The starting design was a 67-residue minibinder, modelled with its second strand paired along a strand of its target, dynein light chain type 1 2 from Echinococcus.

Target sequence: MSNNERFEWKLNDFDMGIKDIVIEALSINDDKLRIAEHIKEHADLLYGGPHHCIVGKDFYGVGTQEKWMQCRMGDLKVYLYKSPRWSS

Starting binder sequence: MEEERKYYTYTFELSNGVVIEVSPSKEMLILFLADPEAAREYVRELAEQFGIDNFEIVGRRYLKEEE

Co-folded model of the target and the binder:
């Protein structure tokens, strides 16, 4: 029954709740800035922060972070990771 | 732990259409506000980790938001 909309997910140390956050952000916002803000703010609230979020195309992630996720939908890529440096 | 959960949010919009949403430490945020070049260097270092080059910073926002 899905609409053939394809989300490609890679999760490292995130639970499935992050998928709901990302899907909601993409559904209610058309603006990449608002998408990134939505995802970062909700991830910070749900999992404890801080998180950094990158939204766009033509970038690639180097999985050097311990907690990260990636979502691709068409040309759009979302990369979210937790910054360990700011938790001290 | 944190009573306000005050993560200072700094948003960079790049000319290639990529948006970077980060939370610098309070000390870093103060530095970014006092020295805009420091903010550019921070974004360049971060962007390099993700293979983003050939860009200009075309928009910046700094806000603490809690929702």
């Amino acid at each position: 029954m899905s609409n053939n909309e394809r989300f490609e997910w890679k999760l490292n140390d995130f639970d499935m709740g992050i998928k709901d956050i990302v899907i909601e952000a993409l559904s209610i916002n058309d603006d990449k800035l608002r998408i990134a803000e939505h995802i970062k703010e909700h991830a910070d609230l749900l999992y404890g922060g801080p998180h950094h979020c990158i939204v766009g195309k033509d970038f690639y992630g180097v999985g050097t972070q311990e907690k990260w996720m990636q979502c691709r939908m068409g040309d759009l890529k979302v990369y979210l990771y937790k910054s360990p440096r700011w938790s001290s | 732990m944190e009573e306000e959960r005050k993560y200072y949010t700094y948003t960079f919009e790049l000319s290639n259409g990529v948006v970077i949403e980060v939370s610098p430490s309070k000390e870093m945020l103060i530095l970014f506000l006092a020295d805009p070049e420091a903010a550019r260097e921070y974004v360049r270092e971060l962007a390099e980790q993700f293979g983003i080059d050939n860009f200009e910073i075309v928009g910046r926002r700094y806000l603490k938001e809690e929702e």

All structures and binding outcomes here were predicted by computation, not measured.

Binder V19 and E21 made backbone hydrogen bonds with target V55 and C53, while their side chains lay against the target helix that carries K32, L33, A36, E37 and K40. Binder I20 rested on target I54. From the binder's second helix, F50 reached a largely aromatic patch formed by target I54, F59, Y60, G61, Y79 and Y81. Binder loop residues Y7, T9 and S23 extended the interface, and binder R61 formed a salt bridge with target E37.

Each mutant was made from the best design so far, called the parent sequence, and compared with it.

## Mutant 1: Y7→N

Carrying Y7→N, the binder was predicted to bind more weakly than the parent sequence. The loop tyrosine had lain against target D44, G49 and P50 and hydrogen-bonded to the G49 backbone. Asparagine can also form hydrogen bonds, but it may have been too short to replace that reach and surface. No reliable pose emerged to test the idea, and Y7 stayed.

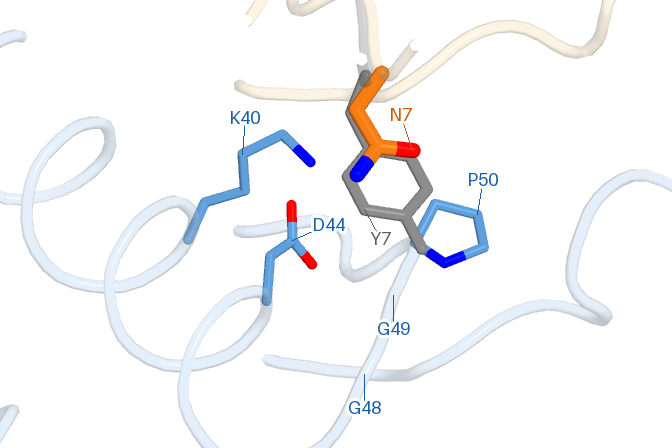
Y7→N is shown with the old side chain in gray, the new one in orange, and target K40, D44, G48, G49 and P50 in blue. In every panel, a dashed line is a polar contact in that particular model; the text follows the consensus of the predictions, so the two can differ.

## Mutant 2: T9→W/S25→F

When edited by T9→W/S25→F, the binder was expected to bind far less strongly. Binder T9 had touched target K40, whereas binder S25 had no steady partner. Two large aromatics may have crowded the loops at the interface, but the complex could not be modelled with confidence, and neither substitution could be blamed alone. Both were dropped.

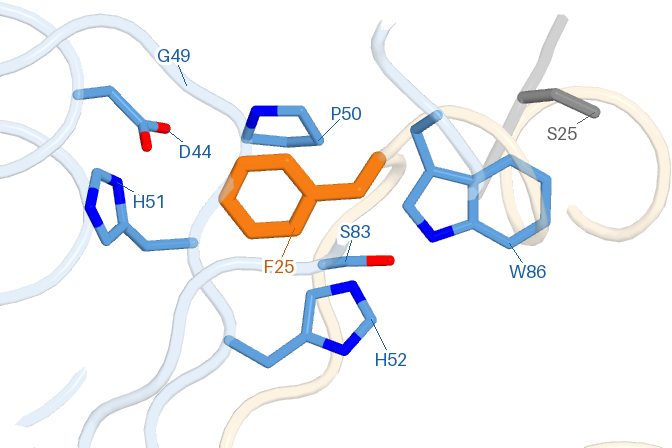
S25→F is shown with the mutant laid onto the parent pose, near target D44, P50, H52 and W86.

## Mutant 3: Y7→P

For Y7→P, the computed call was worse binding. Proline has no hydroxyl to offer the target G49 backbone, and it restricts the shape of a loop. In this parent sequence, giving up the tyrosine's contacts apparently went uncompensated, although the mutant's placement was too uncertain to show that. The starting design remained the parent sequence.

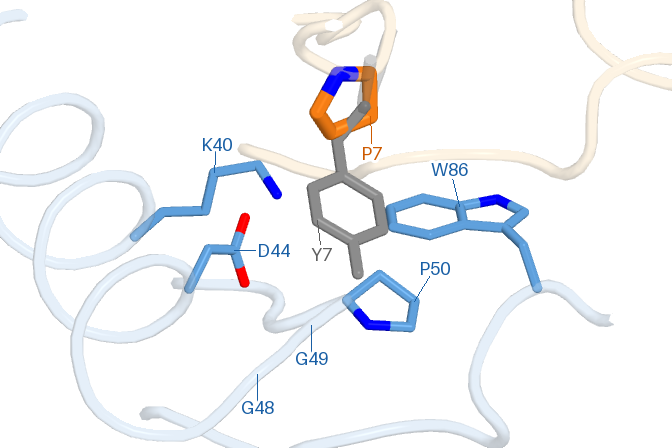
Y7→P is shown near target K40, D44, G49, P50 and W86.

## Mutant 4: Y7→F/G17→V

Set against the parent sequence, the Y7→F/G17→V mutant was predicted to bind far more weakly. Phenylalanine kept the ring at binder position 7 but lacked the hydroxyl. Binder G17, in the second strand, had hydrogen-bonded through its backbone to target K32, and a branched valine may not have fitted where glycine did. There was no dependable pose, either change could have been responsible, and neither was kept.

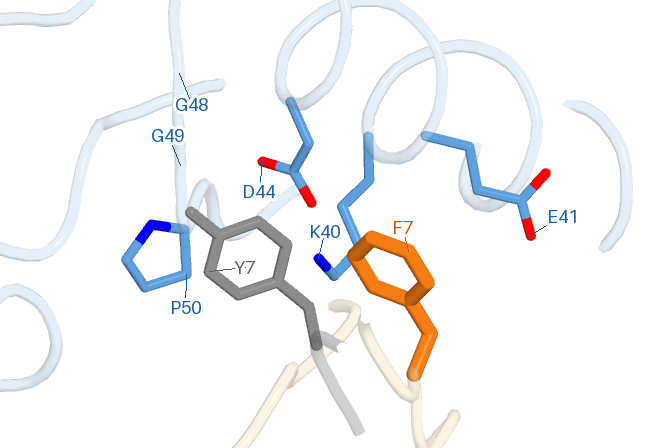
Y7→F is shown with the mutant laid onto the parent pose, near target K40, D44, G49 and P50.

## Mutant 5: S23→L

The modelled interaction of the S23→L mutant lost a great deal of strength against the parent sequence. Binder S23, just past the pairing strand, had hydrogen-bonded to target K40 and, through its backbone, to target H52. Leucine removed the hydroxyl and added bulk, which suggested that this spot suited a small polar residue. The mutant found no convincing placement and was discarded.

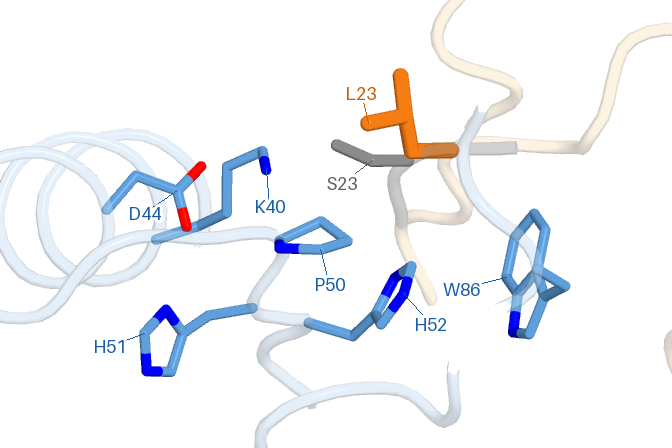
S23→L is shown among target K40, D44, P50, H51, H52 and W86.

## Mutant 6: Y7→I/F50→Y

Following Y7→I/F50→Y, the binder was predicted to bind far more weakly. Binder F50 had nestled among target I54, F59, Y79 and Y81, where an added hydroxyl might have been buried without a partner. However, isoleucine also removed the tyrosine at binder position 7, so the costs could not be separated. No trustworthy pose resulted, and the pair was rejected.

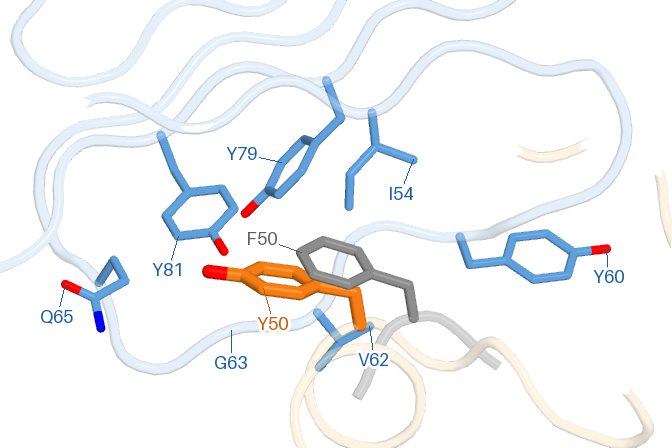
F50→Y is shown among target I54, Y60, V62, Y79 and Y81.

## Mutant 7: I20→E

Carrying I20→E, the design was computed to be a far weaker binder than the parent sequence. Binder I20 had made a hydrophobic contact with target I54 in the middle of the strand pairing. Taking a carboxylate out of water to sit against such a surface is costly, a likely explanation even though the mutant's pose was unresolved. Isoleucine stayed.

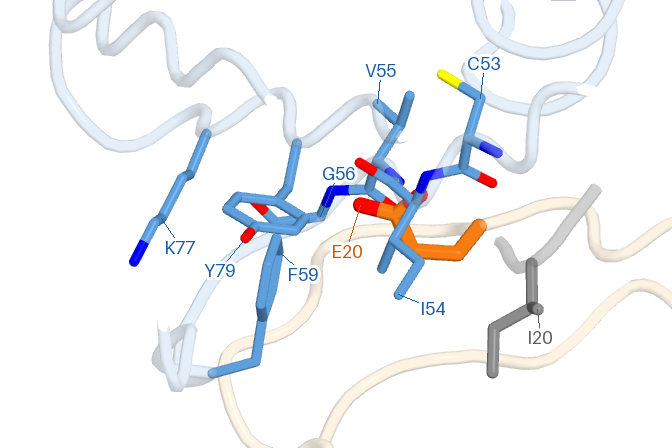
I20→E is shown with the mutant laid onto the parent pose, near target I54, F59, K77 and Y79.

## Mutant 8: V18→I

When edited by V18→I, the binder was expected to bind more strongly. The valine, in the binder's second strand, had only grazed target I54 through K57 and F59. Isoleucine packed against target F59. Its extra carbon probably closed a small gap while preserving the β-branching that suits a strand. V18→I entered the parent sequence.

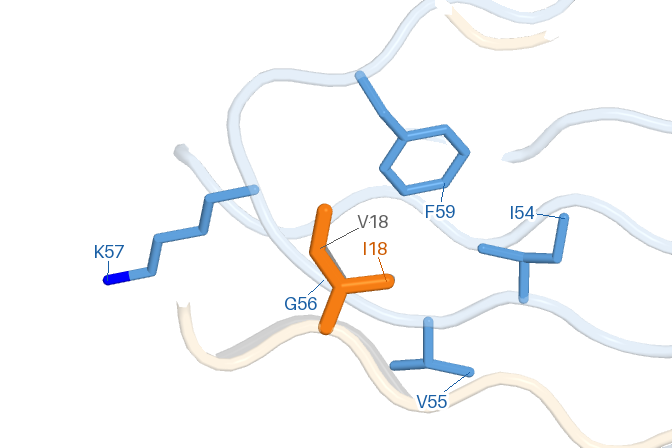
V18→I is shown beside target I54, V55, G56, K57 and F59.

## Mutant 9: L46→F

For L46→F, the computed call was far worse binding. L46, in the binder's second helix, had only brushed target Y81, but a light contact need not mean spare room. The rigid ring may have clashed with the target or disturbed the binder's own packing. With no reliable pose, the cause remained open, and leucine was retained.

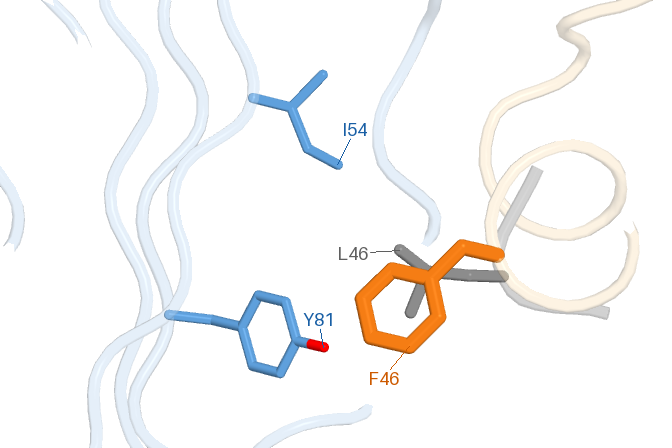
L46→F is shown beside target I54 and Y81.

## Mutant 10: E21→V

Compared with the parent sequence, the E21→V mutant was predicted to bind more tightly. Binder E21 had placed its negative charge close to target E37. Valine removed that pairing of like charges while keeping the packing against target A36, E37 and K40 and the backbone bond with target C53.

Elsewhere, binder T11 gained a hydrogen bond to target E37, although binder E13 left target L33 and binder R61 approached the similarly charged target R34. Relief of repulsion at position 21, with valine's preference for strands, plausibly outweighed those costs. The substitution was carried forward.

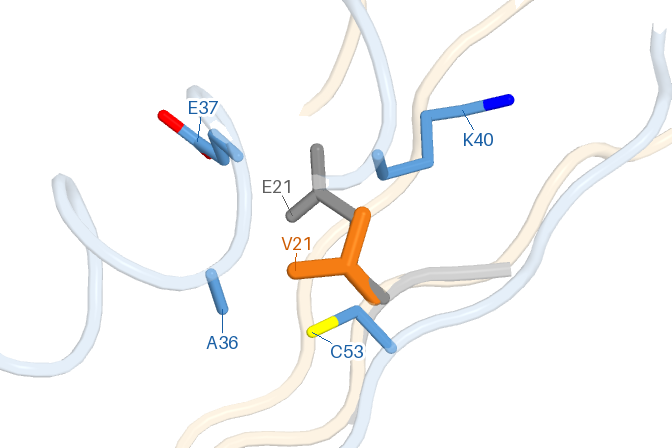
E21→V is shown against target A36, E37, K40 and C53.

## Mutant 11: M1→F/E66→D

The modelled interaction of the M1→F/E66→D mutant kept about the strength of the parent sequence. Neither residue at binder position 1 held a steady target contact, and shortening binder E66 removed only a glancing touch on target L45. These terminal changes altered little at the interface and were not adopted.

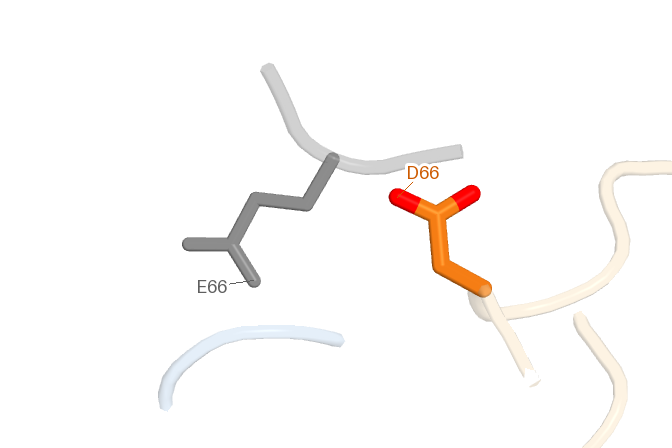
E66→D is shown with the parent binder laid onto the new pose and no target residue close enough to draw.

## Mutant 12: S25→N/A39→R

Following S25→N/A39→R, the binder was predicted to bind more strongly. Binder N25 lay against target W86, as the serine by now had, and position 39 in the second helix had no steady target contact before or after. The differences lay around them: binder P24, M28 and F32 all gained packing against target W86, while binder Y7 lost its hold on target G49. Fuller burial of the tryptophan may have driven the gain, but neither substitution was tested alone. Both were kept.

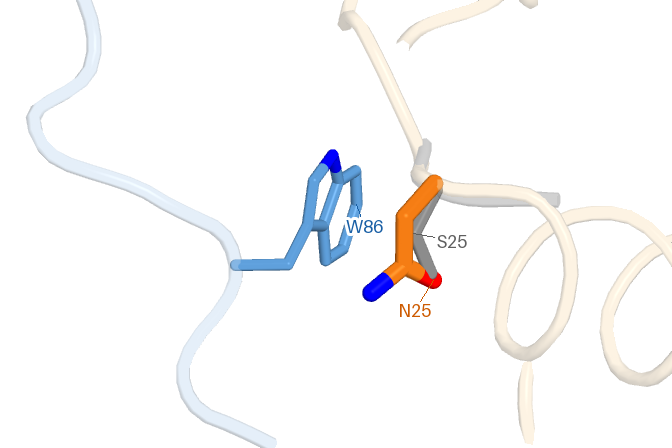
S25→N is shown beside target W86.

## Mutant 13: R61→K

Carrying R61→K, the design was predicted to be a weaker binder than the parent sequence. The arginine, in the binder's third strand, had formed a salt bridge with target E37 despite lying near target R34. Lysine kept the charge but lost the bridge and merely skimmed target L33. Hydrogen bonds from binder Y8 and T9 to target K40 also disappeared. Arginine's longer reach and broad charged tip seemed to matter, and R61 stayed.

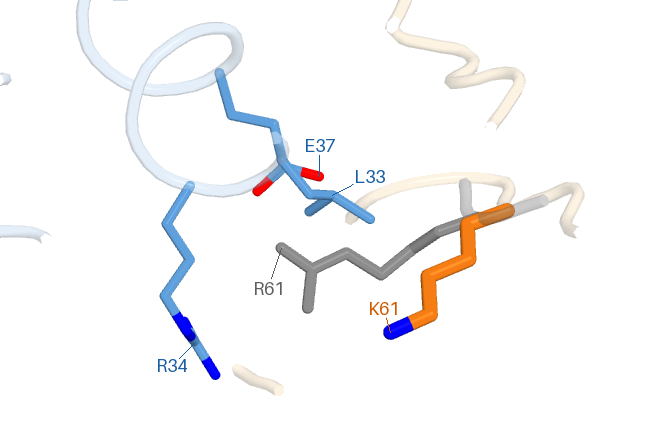
R61→K is shown near target L33, R34 and E37.

## Mutant 14: Y42→F

Once edited by Y42→F, the binder was expected to bind less strongly. Y42, in the binder's second helix, had rested against target W86, whereas phenylalanine made no lasting target contact. Binder Y8 and T9 again lost their bonds to target K40, and binder L63 left target E41. The hydroxyl may have helped seat this region, though no hydrogen bond from it to the target was seen. Tyrosine was retained.

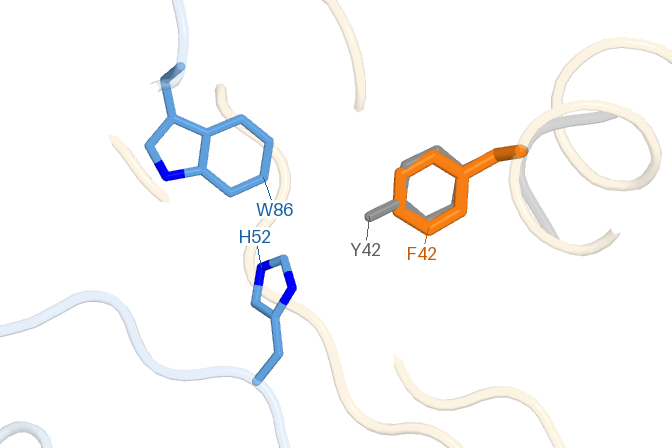
Y42→F is shown near target H52 and W86.

## Mutant 15: Y7→P/M28→R

For Y7→P/M28→R, the computed call was better binding. Binder position 7 exchanged contacts with target P50 and W86 for packing against D44. In the binder's first helix, M28 had touched target W86, while R28 instead lay against the terminal target residue S88 and hydrogen-bonded to its backbone. The backbone of binder S23 also bonded to S88. In return, binder P24 and N25 left target W86, and binder V22 left target H52.

Y7→P alone had been unfavorable in the starting design. Here the tyrosine had already lost its bond to target G49, so replacing it may have cost less, or the arginine may have paid for the loss. The two substitutions went forward together.

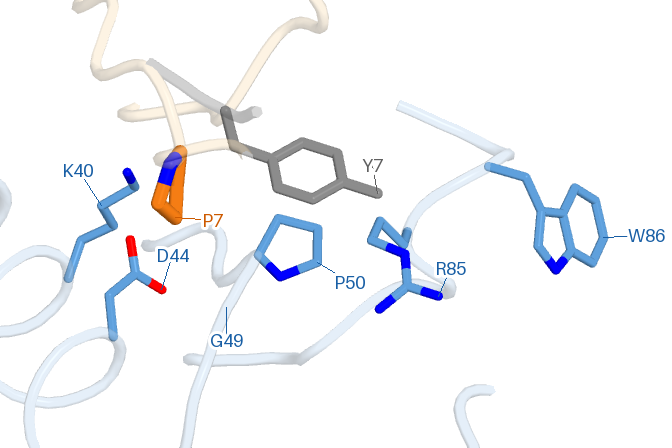
Y7→P is shown near target K40, D44, P50, R85 and W86.

## Mutant 16: E65→P/E67→Q

Set against the parent sequence, the E65→P/E67→Q mutant was predicted to bind far more weakly. Neither position in the binder's tail contacted the target steadily before or after, so local contacts did not explain the result. Farther away, binder P7, Y8 and T9 lost interactions with target D44, K40 and E41, respectively. New contacts, including a salt bridge between binder E4 and target R85, apparently did not compensate. The pair was dropped.

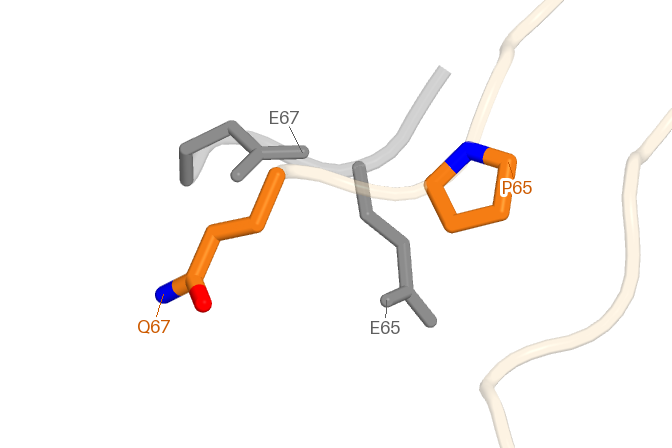
E65→P/E67→Q is shown with the parent binder laid onto the new pose and no target residue close enough to draw.

## Mutant 17: T9→S/N16→T

The modelled interaction of the T9→S/N16→T mutant lost much strength against the parent sequence. Binder T9 had packed against and hydrogen-bonded to target K40 and E41, but serine scarcely reached K40. Binder position 16 remained without a steady partner. The pose shifted, and binder S23 and R28 lost their bonds to target S88. Threonine's methyl group may have supplied packing and oriented its hydroxyl, though an effect of N16→T could not be excluded. Neither change was kept.

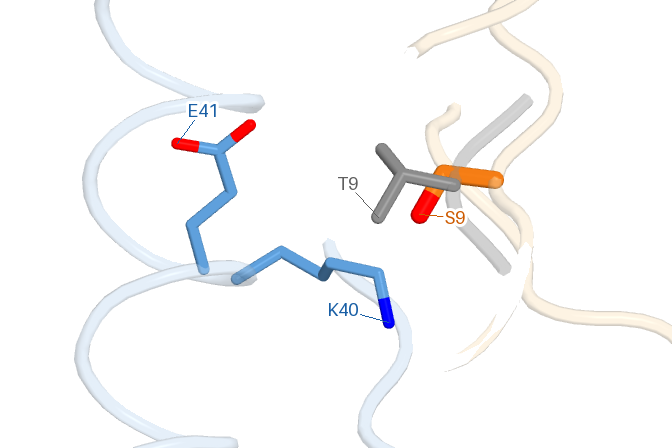
T9→S is shown beside target K40 and E41.

## Mutant 18: K64→P

Following K64→P, the binder was predicted to bind far more weakly. Neither side chain engaged the target steadily, yet binder Y8 lost its bond to target K40, and binder S23 and R28 lost theirs to target S88. Binder V22 and N25 regained contact with target H52 and W86. Proline may have constrained the tail unfavorably, but the contacts offered no direct explanation. Lysine stayed.

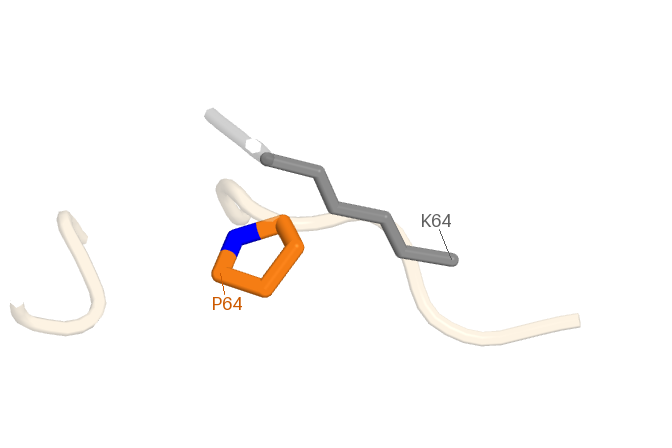
K64→P is shown with no target residue close enough to draw.

## Mutant 19: E66→Q

Carrying E66→Q, the design was computed to be a far weaker binder than the parent sequence. This tail position had no steady target contact in either form. Binder K26 gained packing against target W86, while binder P7, Y8 and T9 lost interactions with target D44, K40 and E41. The earlier mutant containing E66→D had kept the charge and been tolerated, hinting at a role for charge, but the contacts did not explain so large a loss. The parent sequence stood.

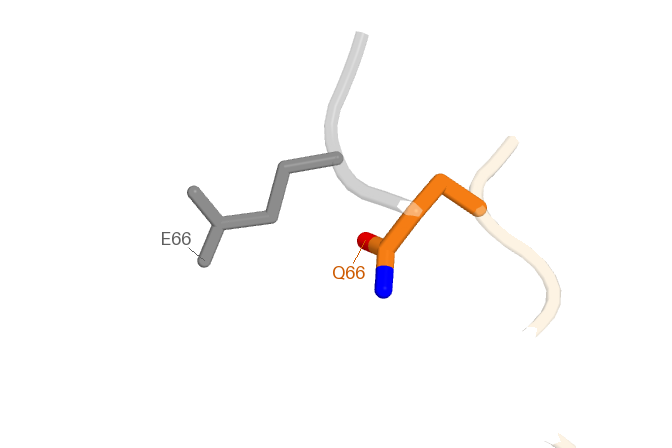
E66→Q is shown with the parent binder laid onto the new pose and no target residue close enough to draw.

## The resulting design

The best design was mutant 15, which carried Y7→P/V18→I/E21→V/S25→N/M28→R/A39→R relative to the start. It was predicted to bind far better than the starting design, with a confidently modelled interface.

Final binder sequence: MEEERKPYTYTFELSNGIVIVVSPNKERLILFLADPEARREYVRELAEQFGIDNFEIVGRRYLKEEE

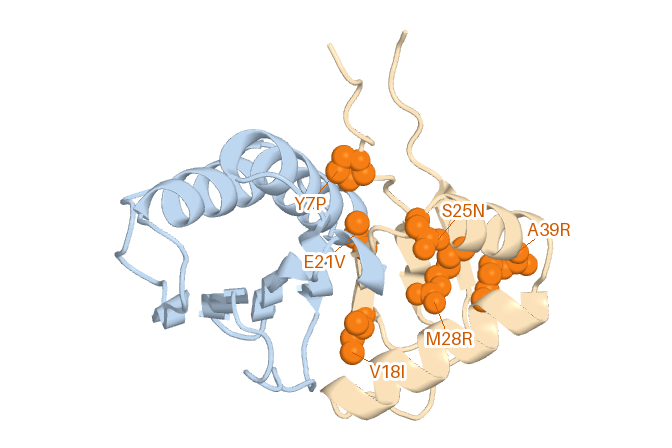
The whole final complex is shown with the target in pale blue, the binder in pale orange, and the side chains that differ from the start as orange spheres.

The predictions favored a binder strand paired with target C53 and V55 and lined with β-branched hydrophobic residues. Binder I18 met target F59, V19 met K32 and L33, I20 met I54, and an uncharged V21 lay beside E37. Next to this strand, binder F50 occupied the aromatic patch, with binder I52 also against target F59.

Around that core, the favored contacts were largely polar. Binder T9 and the small S23 bonded to target K40, while binder T11 and R61 engaged target E37. Binder N25 and R28 held target S88, and binder P7 met target D44, although each of these arrived in a paired substitution and its separate worth was unknown.

The predictions argued against negative charge at binder positions 20 and 21, added bulk at 23 and 46, lysine at 61 and phenylalanine at 42. Mutants that replaced binder T9 or F50 also fared poorly, always alongside another change. Finally, the predictions favored leaving the binder's tail acidic and free of proline, for reasons the modelled contacts did not reveal.